Engineer: The target is a DUF2690 domain-containing protein from Streptomycetaceae, possibly just one domain of it: MPSLTRRLGTTGAVMALAASGLLFGTASPASAAAGCYGPECNGRNPADTSCANDARTIDTTWTQVELRYSPSCRAAWARRVGGINGGTDTLWVENSKGTAYSVDVPSNASGNYFTAMVDDKDLWARACDNLGSDGGYNCTSKY

The starting antibody Fv, numbered sequentially along each chain, is: VH: EVQLVESGGGLVQPGGSLRLSCAASGFTINDYHMHWVRQAPGKGLEWVAATYARYDDTTYADSVKGRFTISADTSKNTAYLQMNSLRAEDTAVYYCARLPTPINYDDSYWGQGTLVTVSS VL: DIQMTQSPSSLSASVGDRVTITCRASQSVGVFVAWYQQKPGKAPKLLIYSSSRLQSGVPSRFSGSRSGTDFTLTISSLQPEDFATYYCQQYLSGTTFGQGTKVEIK

A model of the two together, with the target as the first chain:
Amino acid sequence: MPSLTRRLGTTGAVMALAASGLLFGTASPASAAAGCYGPECNGRNPADTSCANDARTIDTTWTQVELRYSPSCRAAWARRVGGINGGTDTLWVENSKGTAYSVDVPSNASGNYFTAMVDDKDLWARACDNLGSDGGYNCTSKY
Amino acid sequence: EVQLVESGGGLVQPGGSLRLSCAASGFTINDYHMHWVRQAPGKGLEWVAATYARYDDTTYADSVKGRFTISADTSKNTAYLQMNSLRAEDTAVYYCARLPTPINYDDSYWGQGTLVTVSS
Amino acid sequence: DIQMTQSPSSLSASVGDRVTITCRASQSVGVFVAWYQQKPGKAPKLLIYSSSRLQSGVPSRFSGSRSGTDFTLTISSLQPEDFATYYCQQYLSGTTFGQGTKVEIK
């Protein structure tokens, strides 16, 4: 029986970032995905790390952008379910050092869209989109 | 009022060294990415290096890695570009700048530039 | 590194013409593109940030737009003071300038 290792992911989620996922053997015992901490998390796909295991939503915009934060990794990312009618959005996360990652969310898309992580160790982060007919930003609070 | 003033340009032989200074006023350089951007005669803008002194972050264009060093002296509110092993293709006007970032999306402050000529 | 491919490298136009300049990013940069105007002997001047947002004090004949990784600067009715070189810049991941577009009088 081939050994199964699985990537942590949410059922029905659509990953819009180009993630370097690995397909593994057997369903169990699962090896925990490698963790990262603070700066090590910059640019990494949260679904390829243990950071998604303890993530919680810190704040949500009226356009449904979530700031996700992992206490164990001290890292943050942006997530949003689906697209909003009327066009493609840029969804991004940024931290106080100016590190940022983005993903485009097509109009009428379904599923979850999320960015790579930013370091949030002794920094603040926030999640934003550029949704709106006037091109305005919608951002979470800083965490 | 934000001001950036470059100095230290001049004529230098290939293989030589030069240090540029960027004196800043109207803001604290510790709180911003400080950039060097160069422009060869008759050519376009080329980003060279950046520093974010608060976090000891530095980044460099591939064309200058290993030869140039960006730094900041926050007590003098001054950024520096140490240029070593200079080549003819480094001949340019060098600008010090604050540039847009996702956080500071409408930042645009430039000095007047300082000319570096590398000629044998 | 993210490349910004700007076109055309130069163009000739008359006062009153509509001018369009494009940049293509080698990968997604979201909305994080700026446009600059530069006149000889001067530092660049910011015109547009966030792909389409007009900087304070910039005339409304300047506009920016985005389609995927393609970015456009438009001057709706060219004025004598608009003869200059224009640059795009991405600022999502580091900083990269396009090669520039020189707009010359016809």

Analyst: All structures here are computed, and every effect on binding is a prediction drawn from the modelled interface, not a measurement.

Engineer: Good or bad for binding: L to R at light position 92, in CDR-L3?

Analyst: Very bad, by prediction. Light L92 rests against target A100, whereas the arginine variant has no reliable pose. A long, charged side chain probably suits this small nonpolar contact poorly. The starting design remains the baseline.

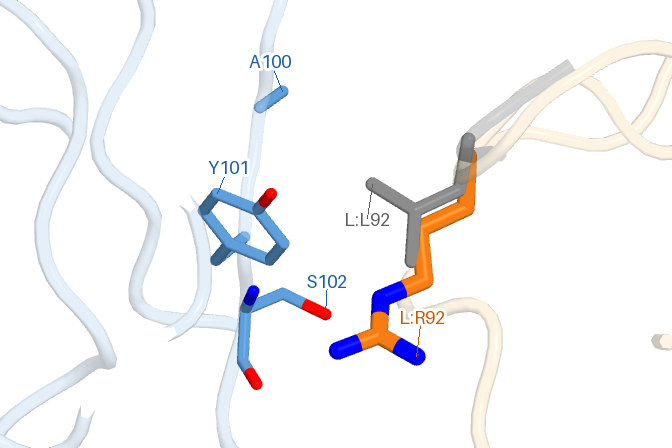
L to R at light position 92, overlaid on the earlier pose near target A100, Y101 and S102, with the old side chain gray, the new one orange and target residues blue. Dashes in these pictures mark polar contacts in a single prediction; the text counts only contacts that most of the models share.

Engineer: Characterise the outcome of Y to F at heavy position 55, in CDR-H2.

Analyst: Severely impaired predicted binding. The tyrosine lies against target K97 and L123, and with phenylalanine the antibody cannot be placed confidently. Only the hydroxyl is removed, so it seems to matter, though the packing alone doesn't show why. Tyrosine stays.

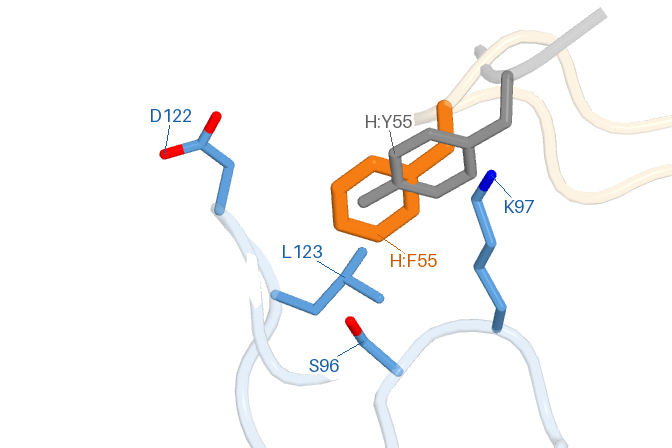
Y to F at heavy position 55, beside target S96, K97 and L123.

Engineer: Is the variant with I to L at heavy position 103, in CDR-H3, going to bind worse?

Analyst: No, it is predicted to bind better. Isoleucine contacts target E94 and W124. Leucine keeps the W124 contact and hydrogen-bonds to E94 through its own backbone, while light S28 gains a hydrogen bond to target D104. Moving the branch point away from the backbone may let the loop settle against the target's strand. This becomes the baseline.

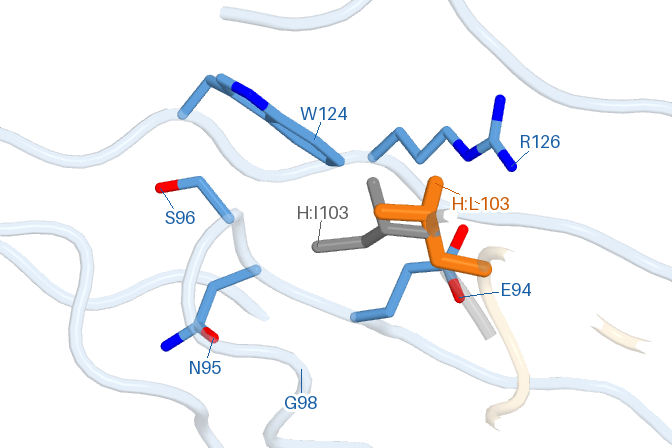
I to L at heavy position 103, with target E94, G98 and W124.

Engineer: If we change F to H at light position 32, in CDR-L1, do we lose affinity?

Analyst: Yes, predicted affinity falls sharply. The phenylalanine sits against target W92, and the histidine variant finds no dependable pose. A smaller, more polar ring is likely a poorer partner for tryptophan. We keep phenylalanine.

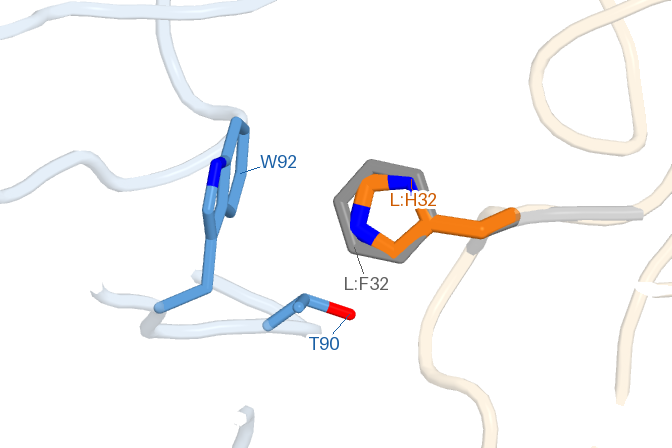
F to H at light position 32, overlaid on the earlier pose near target T90 and W92.

Engineer: What consequence does Y to D at heavy position 55 have?

Analyst: Modelled binding becomes much weaker. In the current baseline, the tyrosine hydrogen-bonds to target S96 and contacts S96, K97 and L123. Aspartate leaves the pose uncertain. Any attraction to K97 apparently cannot replace the ring and hydroxyl, so the baseline stands.

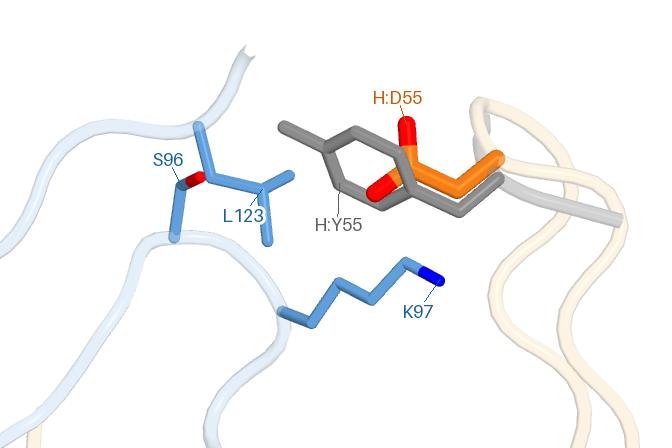
Y to D at heavy position 55, overlaid on the earlier pose near target S96, K97 and L123.

Engineer: Good or bad for binding: Y to E at that same position?

Analyst: Very bad in the prediction, again without a trustworthy pose. Glutamate reaches further than aspartate but still offers no ring to target K97 and L123. With the phenylalanine trial, this suggests the site needs both a flat surface and a hydroxyl. Tyrosine remains.

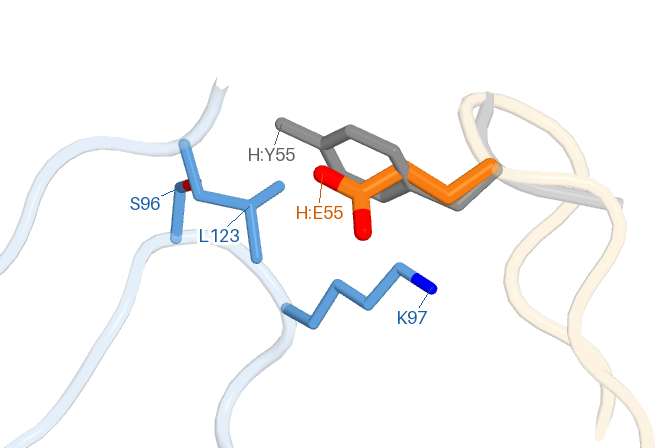
Y to E at heavy position 55, overlaid on the earlier pose near target S96, K97 and L123.

Engineer: Characterise the outcome of Y to W at heavy position 52, also in CDR-H2.

Analyst: Greatly impaired binding is predicted. The tyrosine leans on target K97, and tryptophan gives no settled arrangement. The double ring may be too bulky beside that loop. The substitution is dropped.

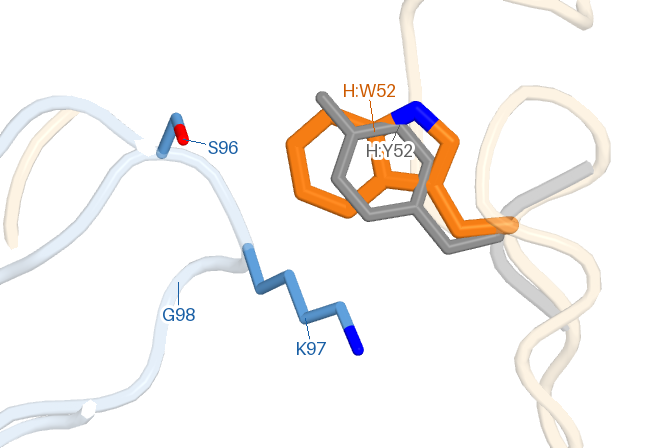
Y to W at heavy position 52, overlaid on the earlier pose near target S96, K97 and G98.

Engineer: Will S to Y at light position 28 with G to N at light position 30, both in CDR-L1, bind worse?

Analyst: Yes, far worse by prediction. The serine hydrogen-bonds to target D104, and the glycine just grazes T90, S102 and D104. The variant has no reliable pose. Both substitutions add bulk near the target's strands, so crowding is plausible, but neither can be blamed individually. Neither is kept.

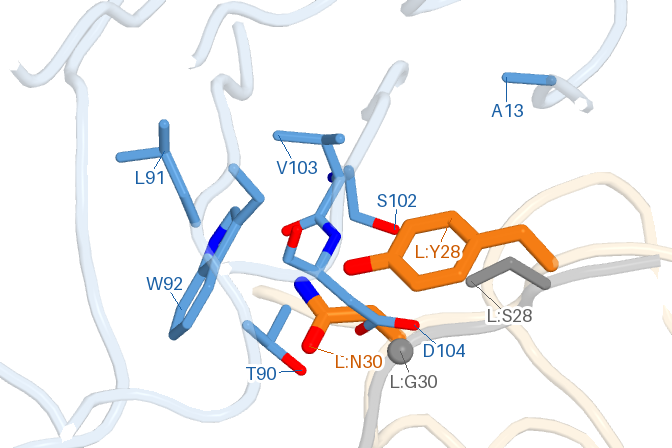
S to Y at light position 28 and G to N at light position 30, overlaid on the earlier pose near target T90, S102 and D104.

Engineer: If we make Y to H at heavy position 105, in CDR-H3, and G to L at light position 30, do we lose affinity?

Analyst: Yes, the computed loss is large. Heavy Y105 lies against target Y137, and light G30 leaves room beside the strands. After both changes the complex is uncertain. Weaker ring packing, crowding or both could be responsible. The baseline is unchanged.

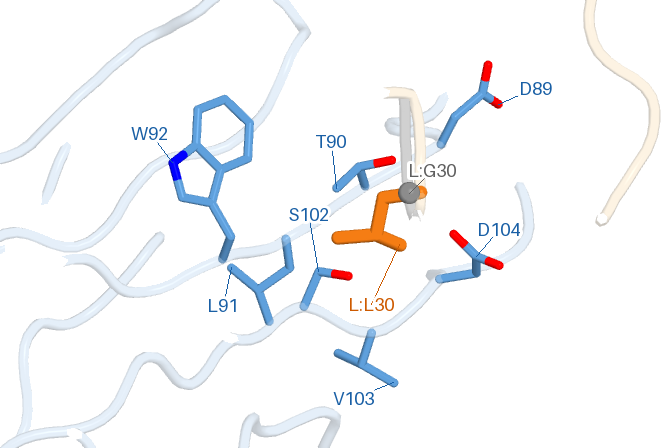
G to L at light position 30, overlaid on the earlier pose near target T90, S102 and D104.

Engineer: What does Y to T at heavy position 105 do by itself?

Analyst: Binding is expected to become much weaker, with no convincing pose. Threonine keeps a hydroxyl but lacks the reach and aromatic face that meet target Y137, which suggests the large ring matters. We retain tyrosine.

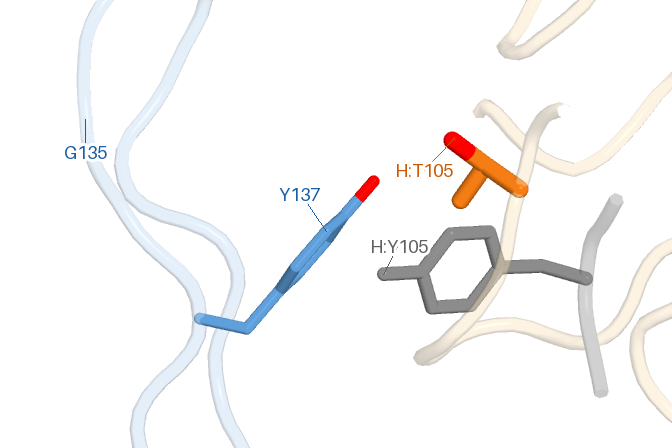
Y to T at heavy position 105, near target G135 and Y137.

Engineer: Good or bad for binding: V to I at light position 29, in CDR-L1, with L to I at light position 92?

Analyst: Good, according to the prediction. Light position 29 only brushes target S102 either way. At light position 92, leucine contacts target A100, Y101 and S102 in the baseline, while isoleucine keeps just A100. Light F32 gains contact with target T90, and light S28 loses its bond to D104. These contacts don't readily explain the gain or assign it to either substitution. The pair enters the baseline.

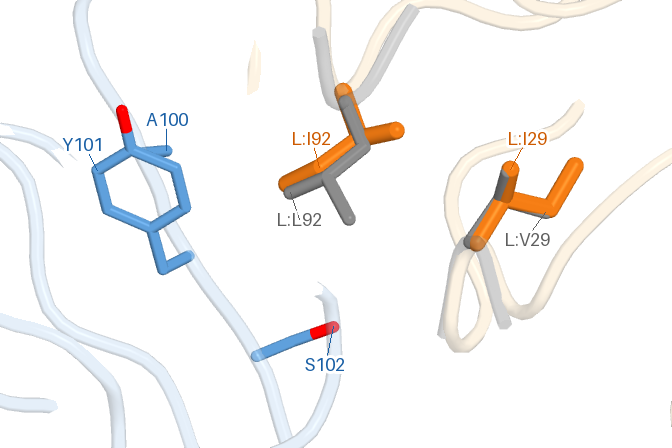
V to I at light position 29 and L to I at light position 92, near target A100, Y101 and S102.

Engineer: Characterise the outcome of Y to F at heavy position 55 with P to F at heavy position 102, in CDR-H3.

Analyst: Strongly impaired predicted binding. Heavy F55 keeps the packing but cannot hydrogen-bond to target S96. Heavy F102 retains proline's contact with target A100 and adds E94, yet heavy L103 loses its backbone bond to E94. Replacing rigid proline may disturb the loop, but the substitution at 55 is already damaging alone, so blame is unclear. Both are discarded.

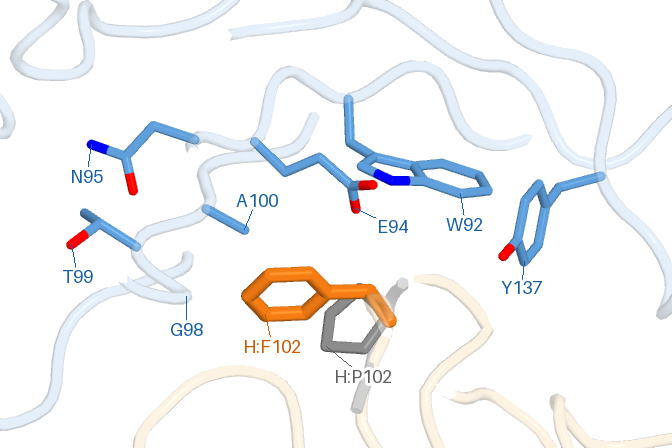
P to F at heavy position 102, among target W92, E94, G98 and A100.

Engineer: Will P to F at heavy position 102 with L to M at heavy position 103 bind worse?

Analyst: Yes, it is predicted to be far worse. The proline meets target A100, and the leucine engages E94 and W124. The variant yields no dependable pose. A bulky ring followed by a flexible methionine may unsettle CDR-H3, though their effects are not separated. The baseline holds.

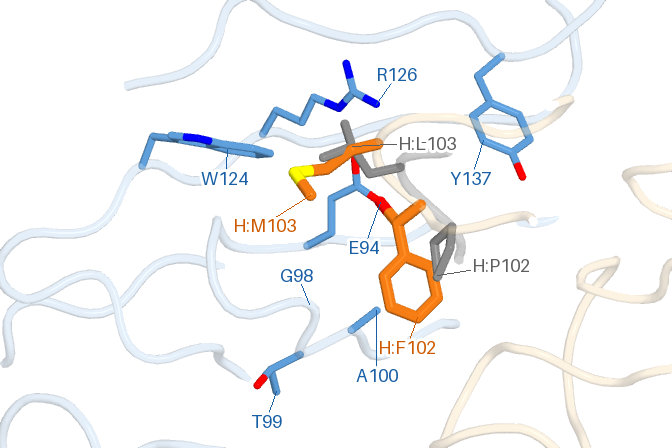
P to F at heavy position 102 and L to M at heavy position 103, near target E94, A100 and W124.

Engineer: If we change S to F at light position 50, in CDR-L2, do we lose affinity?

Analyst: No, we gain predicted affinity. Serine hardly reaches target G135 and Y137, whereas phenylalanine nestles against W92 and Y137. The pose shifts: heavy L103 gains contact with target G98 but loses its bond to E94, and light F32 leaves T90. Filling space beside two aromatic residues plausibly outweighs those losses. This is the new baseline.

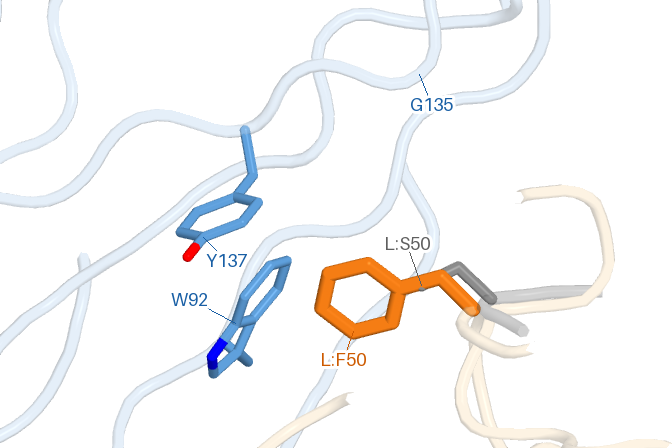
S to F at light position 50, with target W92, G135 and Y137.

Engineer: What consequence do Y to L at heavy position 52 and D to R at heavy position 107, in CDR-H3, have?

Analyst: Computed binding becomes stronger. Leucine keeps the contact with target K97 but gives up the hydrogen bond that tyrosine makes to the S96 backbone in the baseline. Heavy position 107 has no consistent target contact with either residue. The pose moves, and heavy L103 regains its bond to target E94 while packing against E94 and N95. That reseating may explain the gain, but either substitution could cause it. Both carry forward.

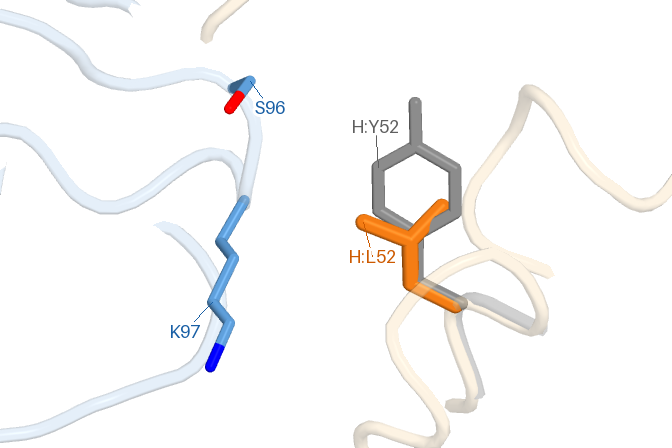
Y to L at heavy position 52, with the old binder overlaid on the new pose beside target S96 and K97.

Engineer: Good or bad for binding: I to L at light position 92?

Analyst: Neither; predicted binding is about the same. Leucine keeps isoleucine's contact with target A100 and adds S102 as the pose shifts. Either branched nonpolar residue seems adequate, and the baseline keeps isoleucine.

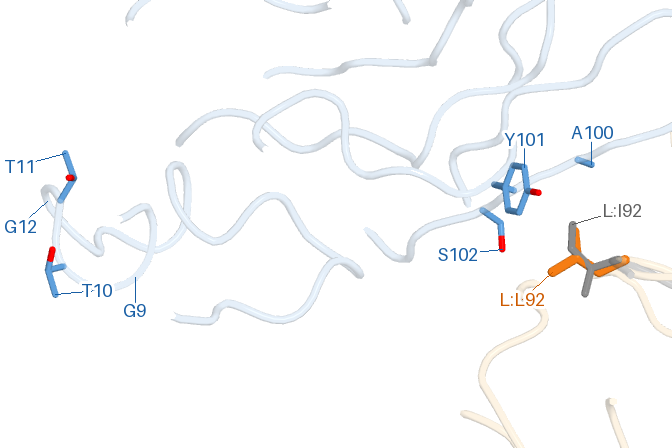
I to L at light position 92, near target A100, Y101 and S102.

Engineer: Which design is best overall?

Analyst: The one with heavy L52, L103 and R107 and light I29, F50 and I92. It has a confidently modelled interface and is predicted to bind far better than the start: VH: EVQLVESGGGLVQPGGSLRLSCAASGFTINDYHMHWVRQAPGKGLEWVAATLARYDDTTYADSVKGRFTISADTSKNTAYLQMNSLRAEDTAVYYCARLPTPLNYDRSYWGQGTLVTVSS VL: DIQMTQSPSSLSASVGDRVTITCRASQSIGVFVAWYQQKPGKAPKLLIYFSSRLQSGVPSRFSGSRSGTDFTLTISSLQPEDFATYYCQQYISGTTFGQGTKVEIK

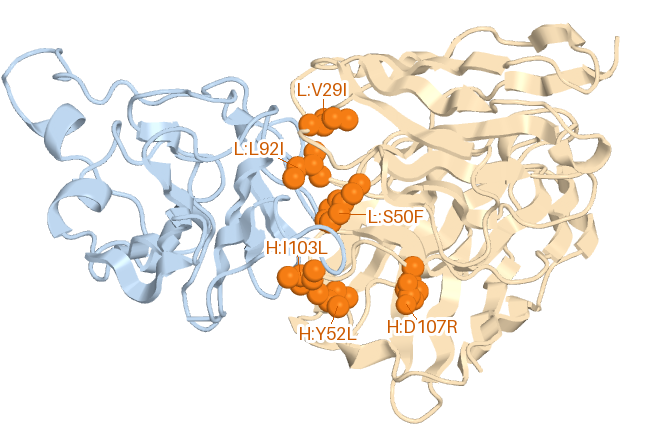
The final complex, with the target pale blue, the binder pale orange and side chains that differ from the start as orange spheres.

Engineer: What does this target want from a binder?

Analyst: The predictions favor aromatic rings around target W92 and Y137, supplied by light F32, light F50 and heavy Y105, which also hydrogen-bonds to target E94 and R126 in the final design. They favor tyrosine at heavy position 55 for the S96 and K97 loop, and leucine at heavy position 103, against W124 with its backbone bonded to E94. Target A100 suits nonpolar partners: heavy P102 and leucine or isoleucine at light position 92. Heavy L52 contacts K97, and light R66, never varied, forms a salt bridge with target D104.

They disfavor arginine at light position 92, histidine at light position 32, tryptophan at heavy position 52, threonine at heavy position 105, and phenylalanine or acidic residues at heavy position 55. Enlarging light G30 or heavy P102 also looks risky, though that evidence comes only from paired substitutions.